Fitting a nanobody to a helical site on a DUF6950 family protein

The site on this target, a DUF6950 family protein from Ancylobacter, posed a problem of mixed chemistry. Two helical segments and an adjoining loop placed acidic and basic side chains near hydrophobic ones, with backbone groups available for hydrogen bonding. A binder had to cover the nonpolar surface while giving partners to any polar groups it buried. All structures and effects described here came from structure prediction, not measurement, and real binding may differ.

The target sequence, possibly one domain of the protein: MLASYLRELARHPHVWGERDCILIVADWWRLNHGLDPAASWRGTYHDEEGCRARLAERGGLLRVVRSAMREAGARRTFEPILGDVGLARAGDVIVGAIALGGGRWIGKSPEGIARFRARHVIAWSLR

The starting nanobody: DVQLQASGGGSVQAGGSLRLSCVASQNITDDTVGGWYRQVPGSQRERVALINKFGTKYAGSVEGRFTISRDNAKNSIYLQMNNLKPEDSAVYYCRAYFDRVYWGQGTQVTVSS

The predicted pose of the binder on its target:
Amino acid sequence: MLASYLRELARHPHVWGERDCILIVADWWRLNHGLDPAASWRGTYHDEEGCRARLAERGGLLRVVRSAMREAGARRTFEPILGDVGLARAGDVIVGAIALGGGRWIGKSPEGIARFRARHVIAWSLR
Amino acid sequence: DVQLQASGGGSVQAGGSLRLSCVASQNITDDTVGGWYRQVPGSQRERVALINKFGTKYAGSVEGRFTISRDNAKNSIYLQMNNLKPEDSAVYYCRAYFDRVYWGQGTQVTVSS
Repeated sequence: MLASYLRELARHPHVWGERDCILIVADWWRLNHGLDPAASWRGTYHDEEGCRARLAERGGLLRVVRSAMREAGARRTFEPILGDVGLARAGDVIVGAIALGGGRWIGKSPEGIARFRARHVIAWSLR
Repeated sequence: DVQLQASGGGSVQAGGSLRLSCVASQNITDDTVGGWYRQVPGSQRERVALINKFGTKYAGSVEGRFTISRDNAKNSIYLQMNNLKPEDSAVYYCRAYFDRVYWGQGTQVTVSS
């Protein structure tokens, strides 16, 4: 399931408010749980500036994502495994990503699909 | 508003088979996430199986015995249950995500030793 999702994701461009680093993680959650933690966010911003403004209005990325995942009934994990979801620290920024295990992550940015090693800020079990 | 109509439950001896059906009042598309859940009295509902456009997921206790499928032309989601065990006895509910979560009415499955 994950490999097929990632192949589909690779064929489509990054689009703010539709297919970006957070929403592709929310789509992965929806496919696996049948509920969308980001439903109210889709289509509400159209560029990076719009995304940043909406996050700032609600207390920032971490607060927004933590609240959404709590409402979705997600369980925290401190040792993310293949398919788990979270926020990972990629250099100076925090991004949404899907765990590959062993401290490795995959995400989608305007430059495309990226695999990277990072410590997670917070993570949830896909199970 | 979407309605889900579940059917196909009944009584069967251990080792037997049943096929559950769930008909949706709205078209099922590739974006629909379908599922089957079950509940024993006094316990929480548990996910048994889930289907999306990329594949299927199963609870460990039913993997290899149950098969979820769908037929978009018939607006239907199915659960084929093979090699049934007494511990599979429960009320089974279909669930679908379209724009939000919808539940069907339960259908009783009873497996005798």

Residues were numbered sequentially along each chain, not by an antibody scheme. In the starting model, the binder's CDR2 supplied L50, N52, K53, F54 and K57, which met the target's M1, its first helix (S4, Y5, E8) and the helix end at L31 to H33. Framework R47 hydrogen-bonded to target N32 and H33, while D31 and V33 in CDR1 and R95 and Y97 in CDR3 reached target residues between R30 and D36. Each step made one or two substitutions in the reference, meaning the best design so far, and was compared with it.

Step 1 combined N52H and K57L in CDR2, and the modelled interface deteriorated sharply. Binder N52 had rested against target M1 and L31 and hydrogen-bonded to the L31 backbone, while K57 had touched M1 and bonded to both the side chain and backbone of target N32. The variant could not be placed with confidence. Leucine's side chain cannot make hydrogen bonds and histidine is bulkier than asparagine, so either could have been responsible. The starting design remained the reference.

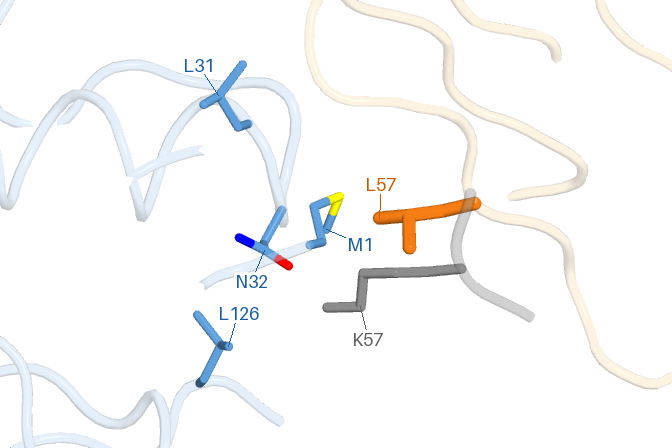
K57L near target M1, L31 and N32, with the old side chain in gray, the new one in orange and target residues in blue. Here and below, any dashes link polar atoms that lie close in one sampled model; the text goes by what most predictions agree on, which may be fewer bonds.

Step 2, F54S, gave a far poorer predicted binder, with no reliable pose. The binder's phenylalanine had lain across target S4, Y5, E8 and L31, spanning both helices. Serine is small and polar, and probably left that surface uncovered.

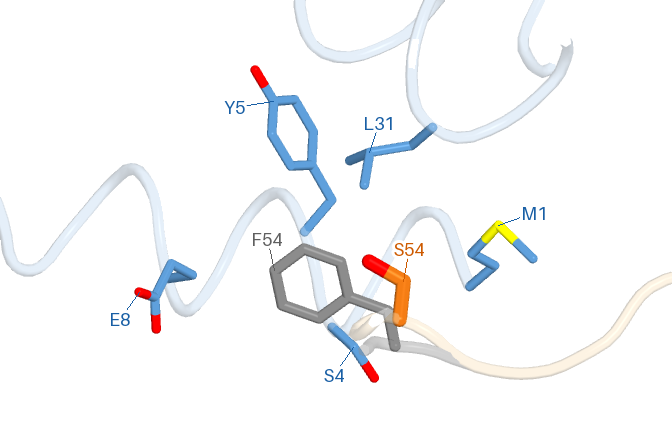
F54S laid onto the reference pose, with target M1, S4, Y5, E8 and L31.

In step 3, N52V was paired with V101I in CDR3, and the variant underperformed badly in silico, leaving its placement uncertain. Valine has no side-chain amide to offer the backbone of target L31. Binder V101 had only grazed target G34 and L35, which made position 52 the likelier cause, although the pair did not separate the two.

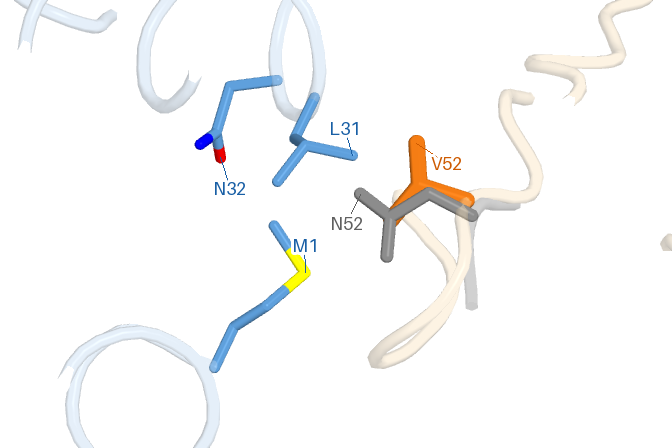
N52V beside target M1, L31 and N32.

With F54W in step 4, predicted affinity decreased steeply and no dependable complex emerged. Tryptophan kept the aromatic character of the binder's residue but added a second ring. Since both a much smaller and a larger side chain had now lost out, the patch around target Y5 and L31 seemed to select for size and shape.

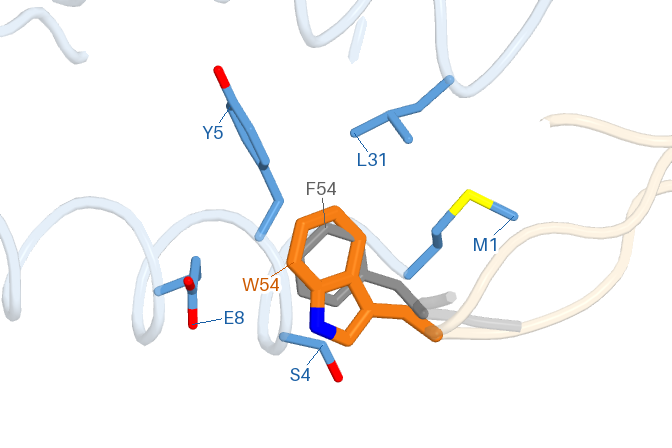
F54W among target M1, S4, Y5, E8 and L31.

Step 5 introduced V33E in CDR1 and K53R in CDR2, and the modelled interface improved. Binder V33 had simply rested on target G34, whereas E33 formed a salt bridge with target R30 and packed against L31. R53 kept the lysine's salt bridge to target E8 and also packed against that residue. Elsewhere, framework Y37 gained a hydrogen bond to the backbone of target H33, and R47 settled against the same histidine. In exchange, the binder lost the bond from its D31 backbone to R30, the bond from R95 to the H33 backbone, and the packing of K57 on N32.

Having an oppositely charged partner for both R30 and E8 plausibly explained the gain, but neither substitution was tested alone. Both were carried forward in the new reference.

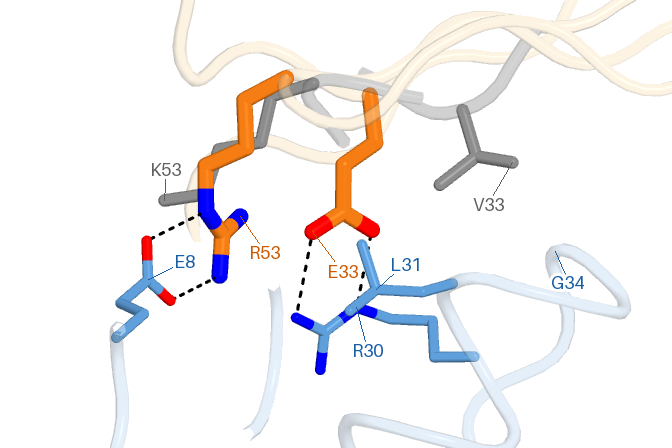
V33E and K53R with target E8, R30, L31 and G34.

Step 6 tried F54M, which was expected to be a weaker binder. Methionine still touched target S4 and Y5 but no longer reached E8 or L31. Binder R53 now packed on L31 and came close to target R30, bringing two positive charges together. A flexible hydrophobic chain apparently could stand in for only part of the flat ring, and F54 stayed.

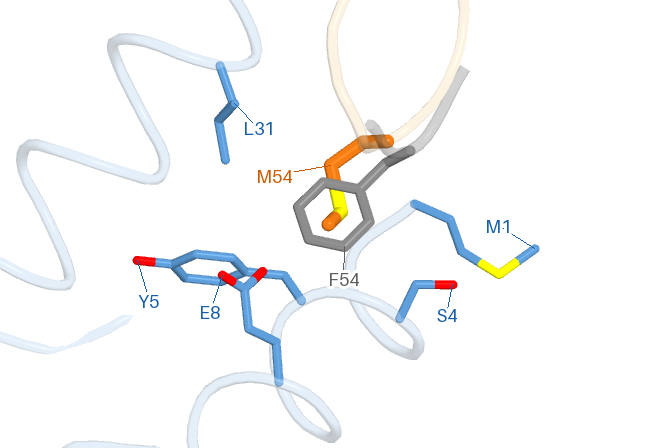
F54M among target M1, S4, Y5, E8 and L31.

In step 7, R95N in CDR3 outperformed the reference in silico. The arginine had hydrogen-bonded to the backbone of target G34 and packed against that glycine. Asparagine kept the bond and gave up the packing, so no added contact accounted for the gain. Possibly a short, neutral amide made the same bond without the cost of immobilizing and partly burying a long, charged chain. The reference now carried E33, R53 and N95.

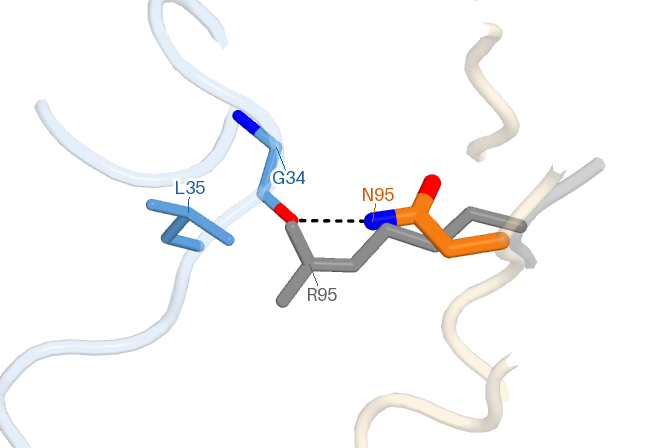
R95N beside target G34 and L35.

Step 8 made R53S and N95T together, and predicted affinity fell a long way, with no trustworthy pose remaining. Serine could not replace the salt bridge from binder R53 to target E8. Threonine, shorter than asparagine and branched near the main chain, may also have missed the backbone of target G34. How much each contributed was unknown.

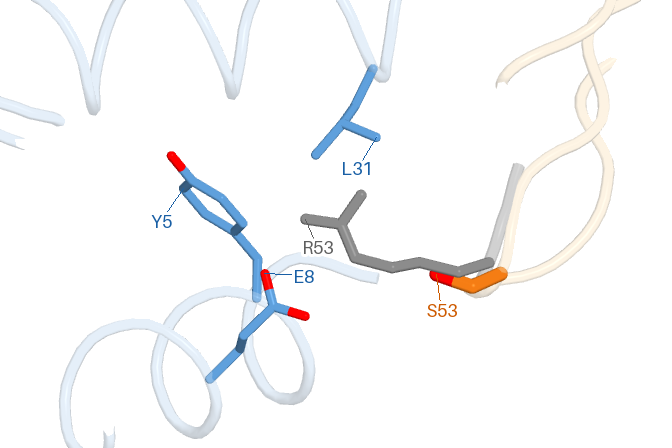
R53S laid onto the reference pose, with target Y5, E8 and L31.

Y97S, tried in CDR3 in step 9, produced a much poorer predicted binder whose position on the target was unresolved. In the reference, binder Y97 lay against target R30, the arginine that also paired with E33. An aromatic ring offers a broad face to an arginine side chain, and serine presumably had too little surface to take its place.

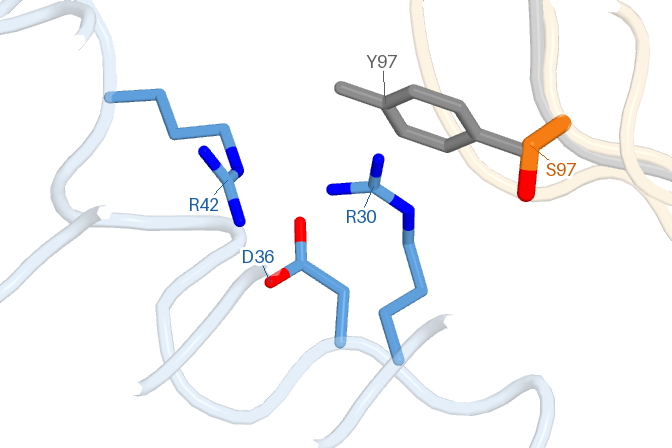
Y97S laid onto the reference pose, with target R30, D36 and R42.

Step 10 combined F54I with Y97L, and the modelled interface deteriorated severely. Binder F54 by now touched target M1 as well as S4, Y5, E8 and L31, while Y97 covered R30. With branched aliphatic chains in place of both rings, no convincing arrangement was found. Hydrophobicity alone was apparently insufficient at one or both positions.

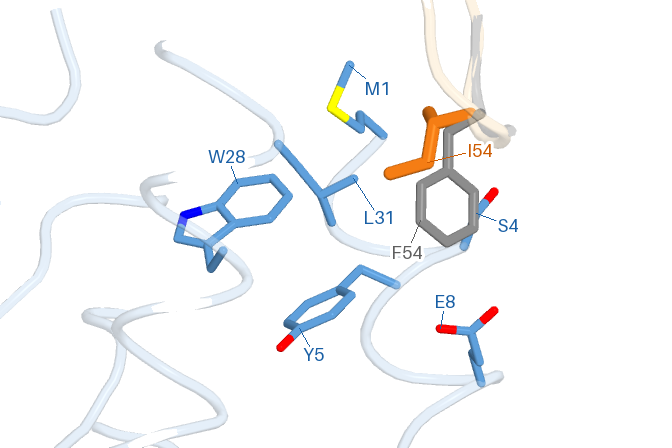
F54I laid onto the reference pose, with target M1, S4, Y5, E8, W28 and L31.

In step 11, R53N was expected to be a far weaker binder and could not be positioned reliably. Asparagine is polar, but lacks the charge and length with which lysine and arginine had both reached target E8. This single substitution pointed to the importance of that salt bridge, and suggested that R53S could have been enough to explain step 8.

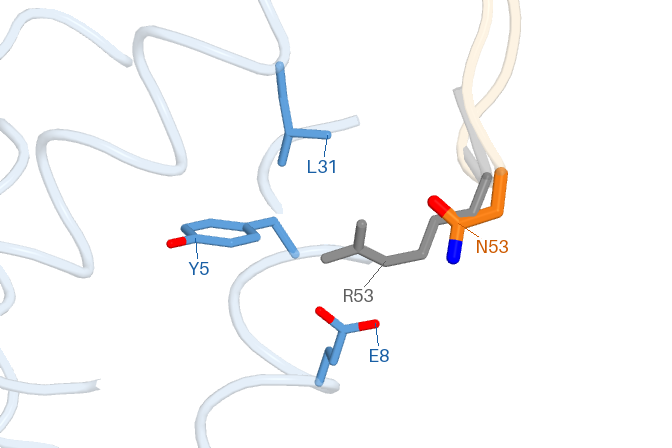
R53N laid onto the reference pose, with target Y5, E8 and L31.

Step 12, N52Q, underperformed by a wide margin in silico and left the binding mode in doubt. Binder N52 had packed on target L31 and bonded to its backbone, and glutamine offered the same amide one methylene farther out. A backbone partner has little freedom to move, so the extra length probably spoiled the geometry.

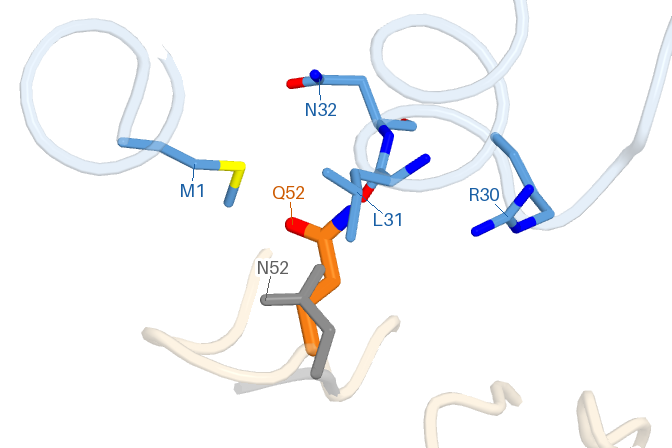
N52Q laid onto the reference pose, with target M1, R30, L31 and N32.

When step 13 introduced L50F in CDR2, predicted affinity decreased. The binder's leucine had packed against target N32 and H33, while phenylalanine contacted L31 and G34 instead. The larger ring thus traded one set of neighbours for another, which suggested that leucine fitted the end of the helix better. L50 was retained.

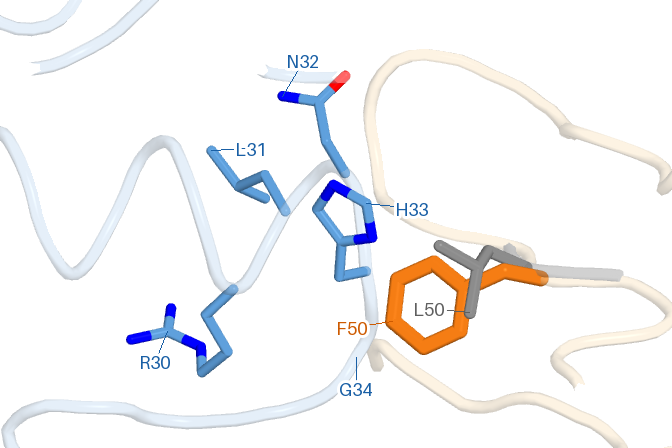
L50F with target R30, L31, N32, H33 and G34.

Step 14 paired F54V with Y97M and yielded a far poorer predicted binder, without a credible pose. Valine was probably too short to span the target from Y5 to L31, and methionine gave target R30 no aromatic face. As in step 10, both rings were removed at once, so the loss could not be assigned to either.

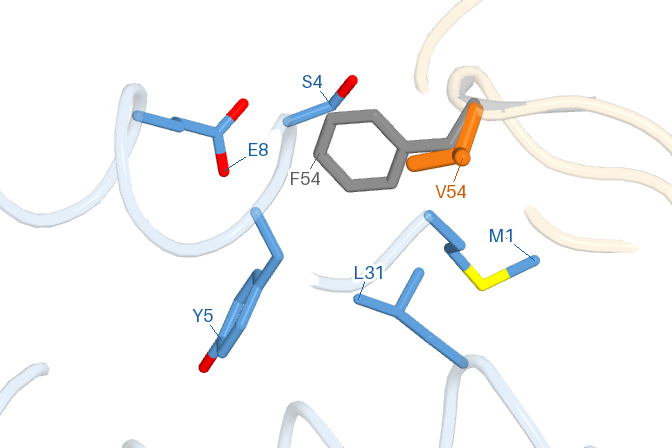
F54V laid onto the reference pose, with target M1, S4, Y5, E8 and L31.

In step 15, E33V and K57L were made together, and the modelled interface deteriorated greatly. The restored valine packed on target R30, L31 and G34 but could not form the salt bridge. Binder L57 touched target M1 and N32 without the lysine's hydrogen bond to N32. Binder Y97 gained packing and a hydrogen bond with target D36, but N95 lost its bond to G34, and framework R47 and W103 lost their packing on H33 and L35, respectively. New nonpolar contacts seemingly did not repay the lost polar ones, though the share of each substitution was unclear.

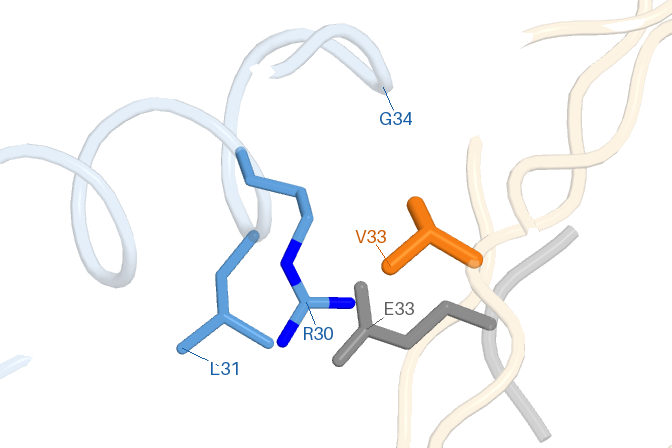
E33V with target R30, L31 and G34.

With N52Y in step 16, the design was expected to be a much weaker binder, and its pose was unreliable. Tyrosine put a large ring where the binder's short amide had met the backbone of target L31. Like the glutamine result, this suggested a space closely matched to asparagine.

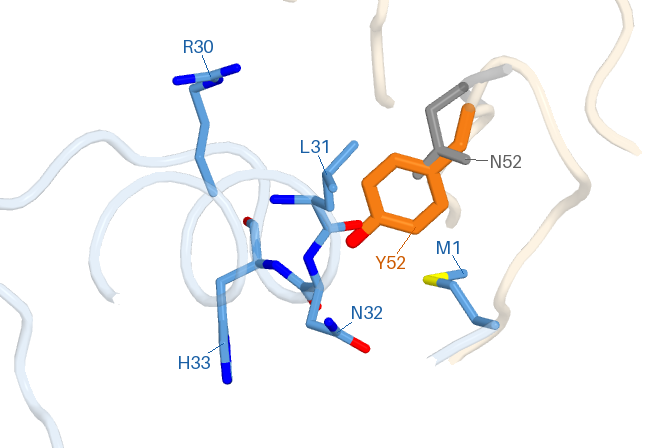
N52Y laid onto the reference pose, with target M1, R30, L31, N32 and H33.

The best design overall was the reference from step 7, carrying V33E, K53R and R95N. It had a confidently modelled interface and was a far better predicted binder than the start.

The final sequence: DVQLQASGGGSVQAGGSLRLSCVASQNITDDTEGGWYRQVPGSQRERVALINRFGTKYAGSVEGRFTISRDNAKNSIYLQMNNLKPEDSAVYYCNAYFDRVYWGQGTQVTVSS

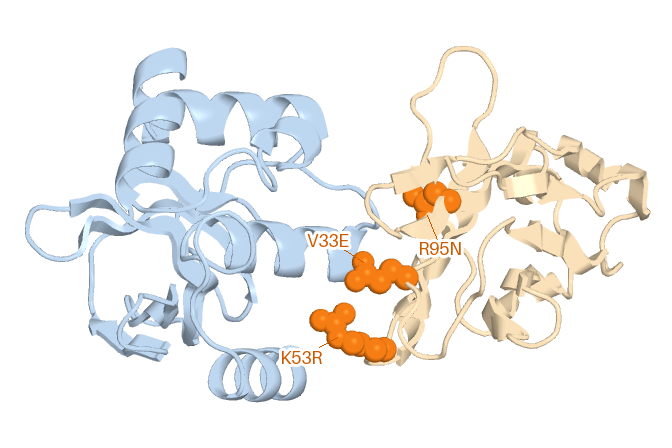
The whole final complex, with the target in pale blue, the binder in pale orange and the side chains that differ from the start as orange spheres.

For this target, the predictions favored two rings and two complementary charges on the binder. Position 54 needed phenylalanine across the target's first helix and L31, with serine, methionine and tryptophan each faring worse, and position 97 favored tyrosine against target R30. A long, positive side chain at 53 suited target E8. Glutamate at 33 appeared to suit R30, although it was only ever changed alongside another residue.

Around the end of the target's other helix, the predictions favored closely fitting side chains: asparagine at 52 for the L31 backbone, asparagine at 95 for the G34 backbone, and leucine at 50 against N32 and H33. Binder K57 bonded to target N32, and framework Y37, R47 and W103 completed the interface along N32, H33 and L35, though none of these four was varied alone. The models argued against enlarging the binder's residues at 50, 52 or 54, removing its rings or its charge at 53, and trading its polar contacts for hydrophobic packing.